# Nanobody mutations at the surface of an M48 family metallopeptidase

The nanobody covered a largely helical surface of an M48 family metallopeptidase from uncultured Alistipes sp. This surface comprised a helix near the N terminus of the sequence shown, a short central segment and the C-terminal tail. All structures and binding outcomes were computed, and none was measured.

Target sequence: RAALPPQLDPREEREQTEALRRAAQADLPPRIERLARQKGLRYAGLTIRAARTKWGSCSGRNTISLNLYLMTLPEHLRDFVILHELCHTVHHDHSPRFHALLDRLTGGREKELARELKRFAIRG

Starting nanobody: QVQLQESGGGLVQPGGSLRLSCAASGRTFISILLSWFRQAPGKEREFVAVAKIGDGKPFYADSVQGRFTVSRDDAKNTVYLQMNSLKPEDTAVYYCAILLYTPPPRLFFYWGQGTQVTVSS

In silico complex, binder last:
């Protein structure tokens, strides 16, 4: 006997995604601008989109892409993802220098926050 | 489970105001996205507003910007839609929608049953 299926039909899923997109458009741009200013970091641009496998990314030209599903995360994890992508404007890899910067910007909590974030799945 | 009860709809003249409420019952929310949609006869359901999340800002469809205000009262598990300067084009069934997070991280989405708003002279 199969487990109960998800509650949404395709139309309702589309409507939910639209609500999440609008929330993300309202929240994420001022949030990244504030965090960048507070931490003394810069970025070239922002896009917001749905993605299946990544919470965010940063291009070689420092354009940051944020997943609209960040709106389903607790606020402190939303901030952590944004700080992670902002660190890529300085270090375009996951070197010790990248991790040292991210750890400093999170007050020594990088490993804790990364572990906590892994408990969440994109799209639930 | 969570049950949603919308209220506050009715018949109003152009230029009038209505305040919609959507009360949620069943349990205390952990993390929620609160939004309003509407559906006019013969049209697809369309986004109206999403309440602020944390210290962010609410967001509105262009057609209602400046006339509608969404708010929430977490103590009452209730979301509101204040509708001012109503127009015949606002005539629709209004639905609240709630996205819930429960441990382990799971997402649930609930619609209310809808409340009719009719704007006519």
């Amino acid at each position: 006997r199969a487990a109960l299926p998800p509650q949404l039909d395709p139309r309702e899923e589309r409507e939910q995604t639209e609500a999440l997109r609008r929330a993300a458009q309202a929240d994420l741009p001022p949030r990244i601008e504030r965090l960048a200013r507070q931490k003394g970091l810069r970025y070239a641009g922002l896009t917001i989109r749905a993605a299946r496998t990544k919470w965010g990314s940063c291009s070689g030209r420092n354009t940051i892409s944020l997943n609209l599903y960040l709106m389903t995360l607790p606020e402190h994890l939303r901030d952590f993802v944004i700080l992670h992508e902002l660190c890529h404007t300085v270090h375009h890899d996951h070197s010790p220098r990248f991790h040292a910067l991210l750890d400093r910007l999170t007050g020594g909590r990088e490993k804790e926050l990364a572990r906590e974030l892994k408990r969440f799945a994109i799209r639930g | 489970q969570v049950q949603l009860q919308e209220s506050g709809g009715g018949l109003v003249q152009p230029g009038g105001s209505l305040r919609l409420s959507c009360a949620a019952s069943g349990r205390t929310f952990i993390s929620i996205l609160l939004s309003w949609f509407r559906q006019a006869p013969g049209k697809e359901r369309e986004f109206v507003a999403v309440a602020k999340i944390g210290d962010g800002k609410p967001f509105y469809a262009d057609s209602v910007q400046g006339r509608f205000t969404v708010s929430r009262d977490d103590a009452k598990n209730t979301v509101y839609l204040q509708m001012n300067s109503l127009k015949p084009e606002d005539t629709a069934v209004y639905y609240c929608a709630i996205l819930l997070y429960t441990p382990p991280p799971r997402l649930f989405f609930y619609w209310g049953q809808g409340t009719q708003v009719t704007v006519s002279s």

Residues are numbered sequentially along each chain, without an antibody numbering scheme. Each design added mutations to the best nanobody so far, called the template, and was compared with it.

## The N-terminal helix and its neighbors

L33G+G56L was predicted to diminish binding sharply. Binder Leu33 in CDR1 had rested against target Ala19 and Leu20, while Gly56 in CDR2 only grazed target Asp27. The mutant could not be placed reliably. Glycine removed a hydrophobic side chain from the helix face, a plausible cost, although the added leucine may also have interfered.

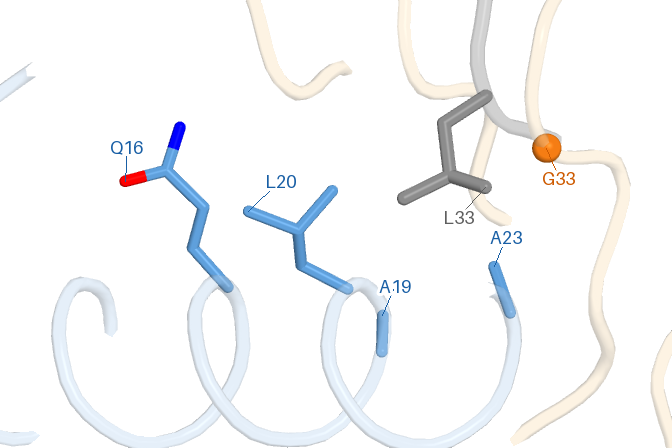
L33G beside target Gln16, Ala19, Leu20 and Ala23, with the old side chain gray, the new one orange and target residues blue. In every panel, a dashed line is a polar contact in that particular model; the text follows the consensus of the predictions, so the two can differ.

I53L+F109R also gave a large predicted loss. Binder Ile53 in CDR2 had touched target Met71, and Phe109 in CDR3 had lain against target Gln16. No dependable binding mode emerged. Exchanging an aromatic ring for a charged side chain was the more drastic change, but its effect was not isolated.

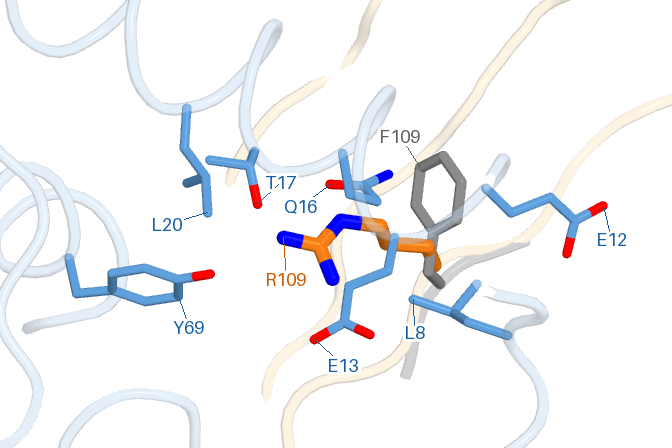
F109R laid onto the earlier pose, near target Leu8, Glu12, Gln16 and Leu20.

With D55N+F109V, predicted affinity decreased steeply. Binder Asp55 in CDR2 had formed a salt bridge with target Arg31, despite lying near the acidic Asp27 and Glu75. Asparagine removed that charge, and valine offered Gln16 less surface than phenylalanine. The pose was uncertain, and the starting nanobody remained the template.

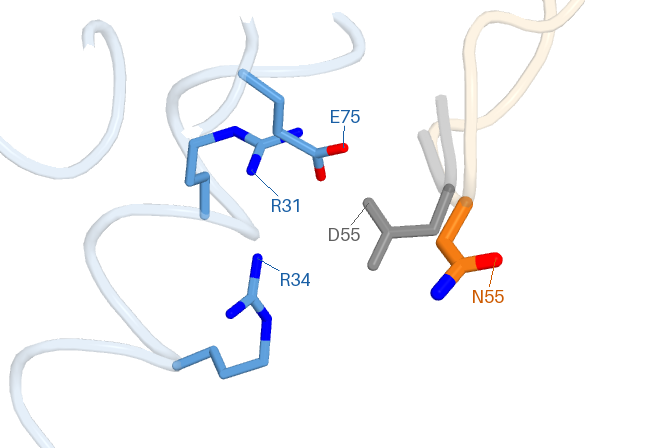
D55N laid onto the earlier pose, with target Arg31, Arg34 and Glu75.

## The central segment and the termini

G54D+Y101W was predicted to boost binding and became the template. In CDR3, Tyr101 had contacted target Phe120. Trp101 kept that contact, reached Thr72 and Gly124, and hydrogen-bonded to the Thr72 backbone. Gly54 in CDR2 had brushed target Glu75, whereas Asp54 made no lasting contact. Binder Lys52 also gained contact with target Met71, and Leu99 with Gln16. The larger ring, bridging the central segment and the tail, was the likelier source of the gain.

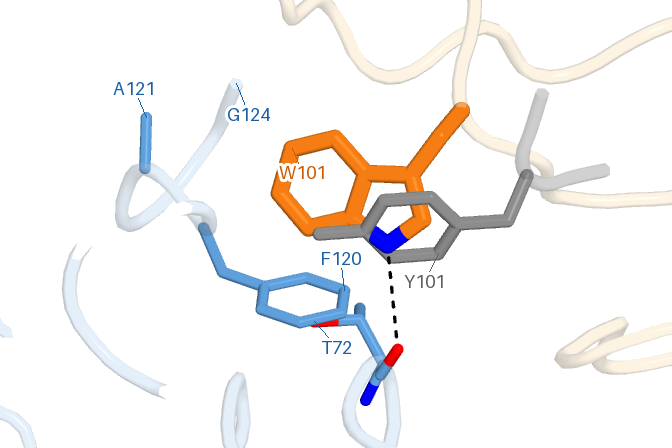
Y101W with target Thr72, Phe120, Ala121 and Gly124.

I32P+F108Y produced a predicted gain, and both mutations were carried forward. CDR1 position 32 had no persistent target contact before or after, and Tyr108 in CDR3 met target Pro5 as phenylalanine had. The differences lay elsewhere: binder Ile30 reached target Pro74 and Phe120, Ser31 hydrogen-bonded to the Leu73 backbone, and Leu33 lost Ala19. Proline may have held CDR1 in a more suitable shape.

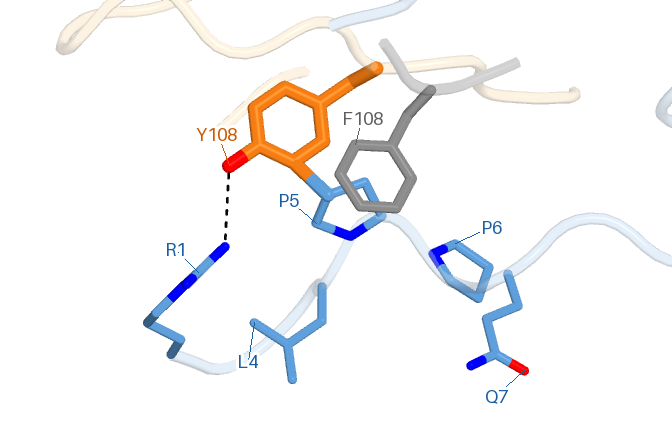
F108Y beside target Leu4, Pro5, Pro6 and Gln7.

## CDR2 and the helix face

Predicted affinity decreased with K52I+D55P+T102D. Binder Lys52 in CDR2 had hydrogen-bonded to the backbone of target Met71. Ile52 touched Ala23, Asp27 and Met71, but its side chain could not donate that bond. Pro55 gave up the salt bridge that Asp55 made with target Arg78 in this template, and CDR3 position 102 stayed out of contact. Binder Ser31 also lost its hydrogen bond, so the new nonpolar contacts apparently did not repay the polar ones.

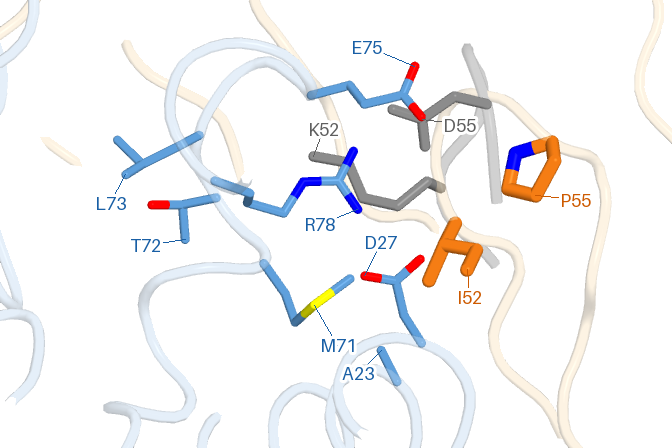
K52I and D55P with target Ala23, Asp27, Met71, Glu75 and Arg78.

L33R+Y110M led to a large predicted loss. Binder Leu33 had contacted target Leu20, while Tyr110 in CDR3 had no regular partner. The complex could not be modelled with confidence, perhaps because a long, charged arginine suited this nonpolar patch poorly.

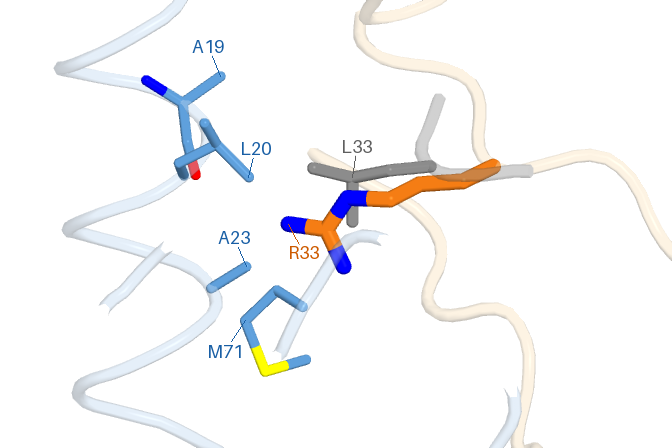
L33R laid onto the earlier pose, with target Ala19, Leu20, Ala23 and Met71.

K52I+Y108L was predicted to diminish binding greatly. Binder Ile52 still touched target Met71 but lacked the hydrogen bond, and Leu108 lost the Pro5 contact made by tyrosine. The nanobody shifted: framework Trp111 engaged target Glu12, while Ile30 and Ser31 lost their hold on the central segment.

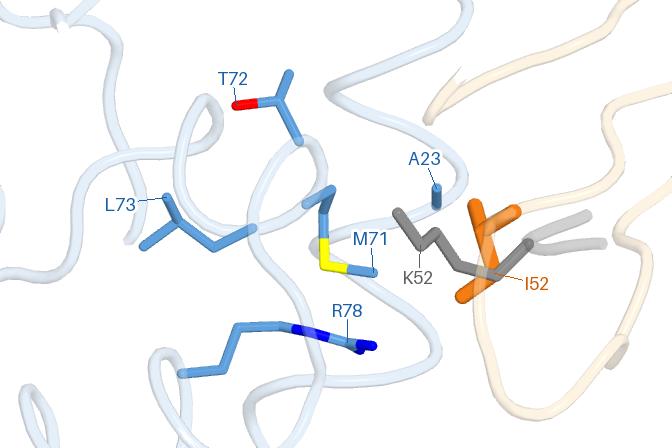
K52I with target Ala23, Met71, Thr72, Leu73 and Arg78.

For K52L+F109Q, the predicted loss was large. Leucine removed the amine that bonded to target Met71, and glutamine replaced a ring that lay against target Leu8 and Gln16. With no reliable pose, the new contacts could not be assessed.

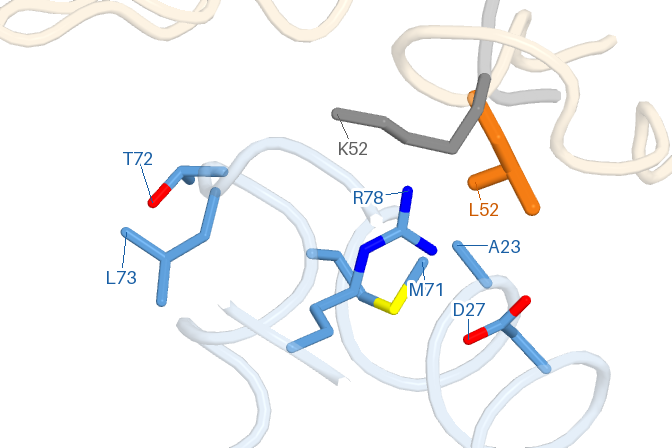
K52L near target Asp27, Met71 and Arg78.

Predicted affinity fell markedly with L33F+K52Y. Aromatic rings replaced the binder side chains facing target Leu20 and Met71. They may have been too bulky, although the model gave no trustworthy placement to confirm this.

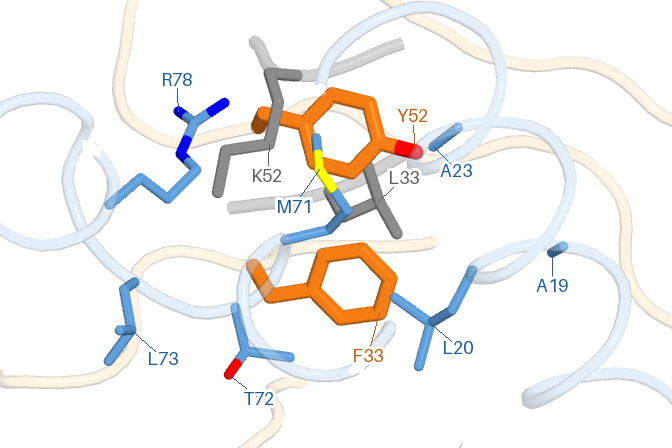
K52Y and L33F with target Ala19, Leu20, Ala23 and Met71.

L33V+F109L was likewise predicted to diminish binding severely. Both side chains stayed hydrophobic but became smaller, and the binding mode was unresolved. Hydrophobicity alone seemed insufficient at one or both of the sites facing target Leu20 and Leu8/Gln16.

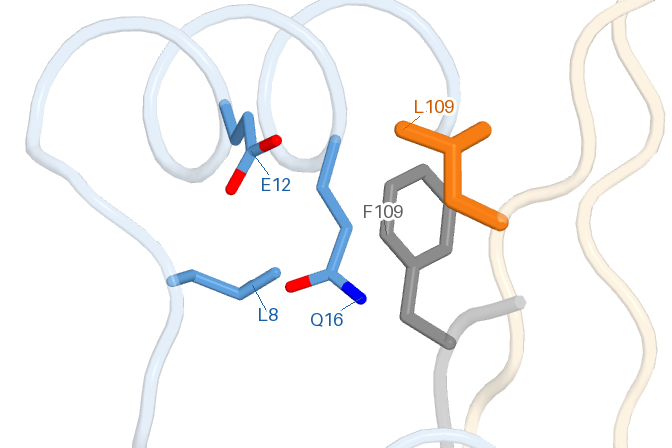
F109L with target Leu8, Glu12 and Gln16.

## The tail and the adjoining loop

L99I+W101R+P104R, all in CDR3, left predicted affinity essentially unchanged and was not adopted. Binder Arg101 kept tryptophan's hydrogen bonds to target Thr72 and added bonds to the Ala121 and Ile122 backbone, but lost the Gly124 contact. Ile99 retained Gln16 and Leu20 while losing leucine's contact with Thr72. Arg104 only skimmed target Arg119, which proline had not engaged. Gains and losses may have cancelled.

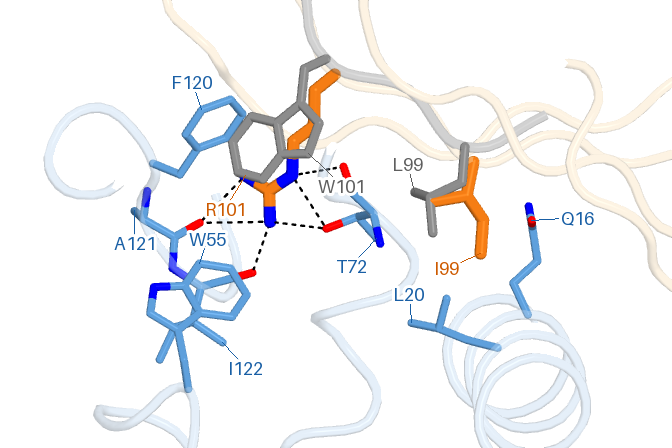
W101R and L99I with target Gln16, Leu20, Thr72, Phe120, Ala121 and Ile122.

S31A+K52V+Y108L gave a large predicted loss. Lacking serine's hydroxyl, binder Ala31 no longer bonded to the target Leu73 backbone. Val52 touched Ala23 and Met71 without lysine's hydrogen bond, and Leu108 lost Pro5. New contacts from binder Pro32 to target Thr72 and from Asp54 to Glu75 apparently did not compensate.

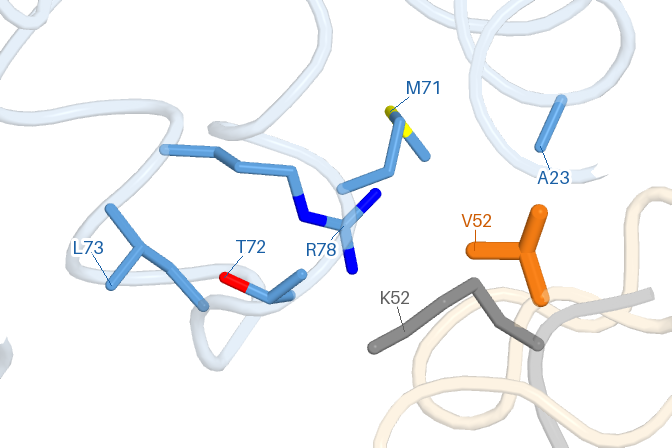
K52V with target Ala23, Met71, Thr72, Leu73 and Arg78.

T28G+P58A+W101R was predicted to boost binding and became the template. Positions 28 in CDR1 and 58 in CDR2 made no sustained target contact in either form. Arg101 again bonded to target Thr72 and the Ala121 and Ile122 backbone, consistent with a guanidinium group donating to exposed carbonyls. Binder Leu107 gained a backbone hydrogen bond with target Gly124, Tyr108 reached Pro6, and Lys52 traded its Met71 hydrogen bond for a salt bridge with Asp27. Because W101R had also appeared in a neutral design, it could not be given sole credit.

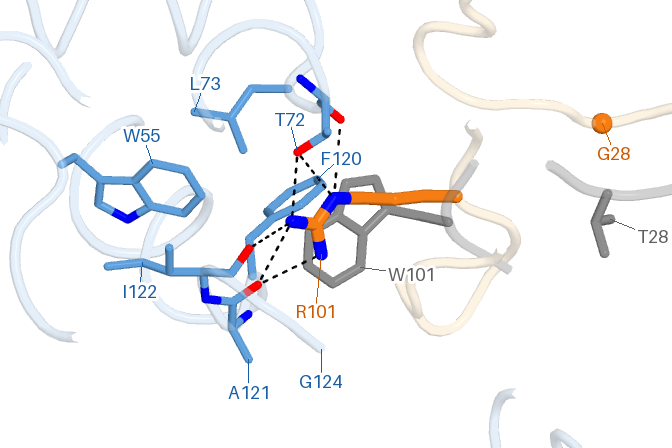
W101R and T28G, with target Thr72, Phe120, Ala121, Ile122 and Gly124.

## The edges of the interface

With K52I+P105G+Y108L, predicted affinity decreased. Binder Ile52 kept target Met71 but lost the Asp27 salt bridge. In CDR3, Gly105 only brushed Arg119 and Phe120, which proline had covered, and Leu108 kept Pro5 but lost Pro6. Binder Leu107 also released target Gly124, suggesting a looser grip on the tail.

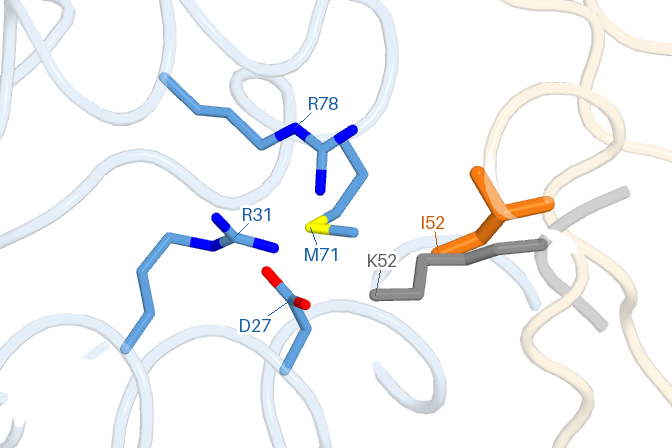
K52I with target Asp27, Arg31, Met71 and Arg78.

L33P+L99Y brought a steep predicted loss. Binder Leu33 had contacted target Leu20 and Ala23, and Leu99 had contacted Gln16, Leu20 and Thr72. No credible pose was obtained. Proline may have distorted the binder backbone, or tyrosine may have crowded Leu20.

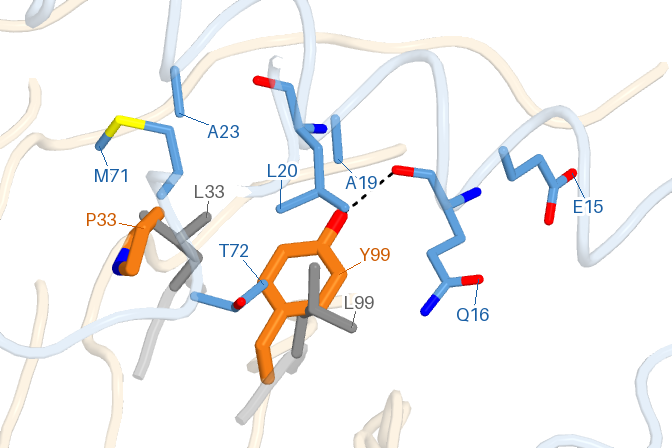
L99Y and L33P with target Gln16, Leu20, Ala23 and Thr72.

I30T+D55P was predicted to diminish binding substantially. Binder Ile30 had rested on target Pro74, which the smaller, polar threonine scarcely reached, and neither residue at position 55 held a target contact. Binder Leu33 lost Ala23, Arg101 lost packing against Thr72, and Pro105 moved from Arg119 to Ala121. These modest changes did not fully explain the size of the loss.

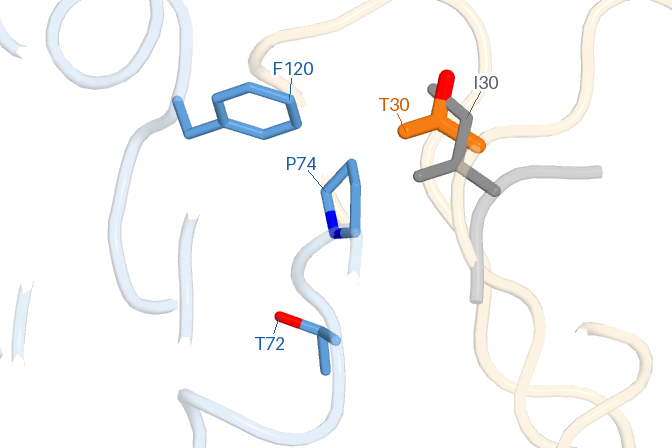
I30T with target Thr72, Pro74 and Phe120.

## The overall interface

The best design carried T28G+I32P+G54D+P58A+Y101R+F108Y relative to the start. It showed a large predicted gain over that nanobody, with a confidently modelled interface.

Final nanobody: QVQLQESGGGLVQPGGSLRLSCAASGRGFISPLLSWFRQAPGKEREFVAVAKIDDGKAFYADSVQGRFTVSRDDAKNTVYLQMNSLKPEDTAVYYCAILLRTPPPRLYFYWGQGTQVTVSS

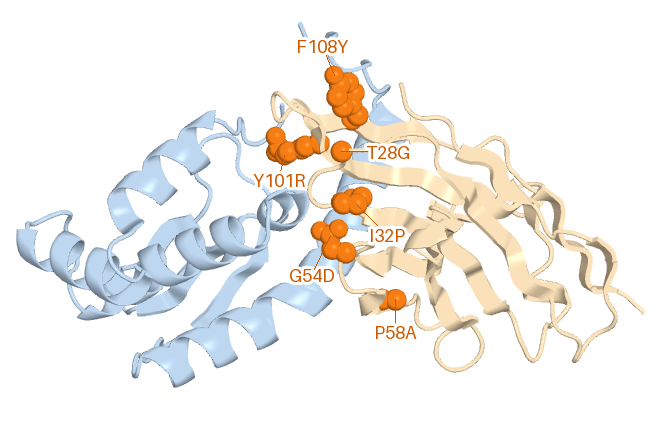
The final complex, with the target pale blue, the binder pale orange and side chains that differ from the start as orange spheres.

The predictions favored nonpolar cover on the target's N-terminal helix: binder Leu33 and Leu99 around Leu20, and Phe109 against Leu8 and Gln16. Framework Phe37, Phe47 and Trp111, with an Arg45 salt bridge to target Glu15, completed that face but were not varied. At the central segment, the models favored hydrophobic Ile30 on Pro74, the Ser31 hydroxyl at the Leu73 backbone, and a long, polar Lys52 near Met71 and Asp27. Position 101 fared best with a large hydrogen-bond donor, arginine or tryptophan, linking Thr72 to the tail. Binder Pro105 and Leu107 also held the tail, and aromatic Tyr108 covered target Pro5 and Pro6.

The predictions argued against replacing binder Leu33 or Phe109, even conservatively, against hydrophobic residues at position 52, and against Leu108 or Pro55. Every design containing such a change had lower predicted affinity, although mutations were always combined and their individual costs remained inferences.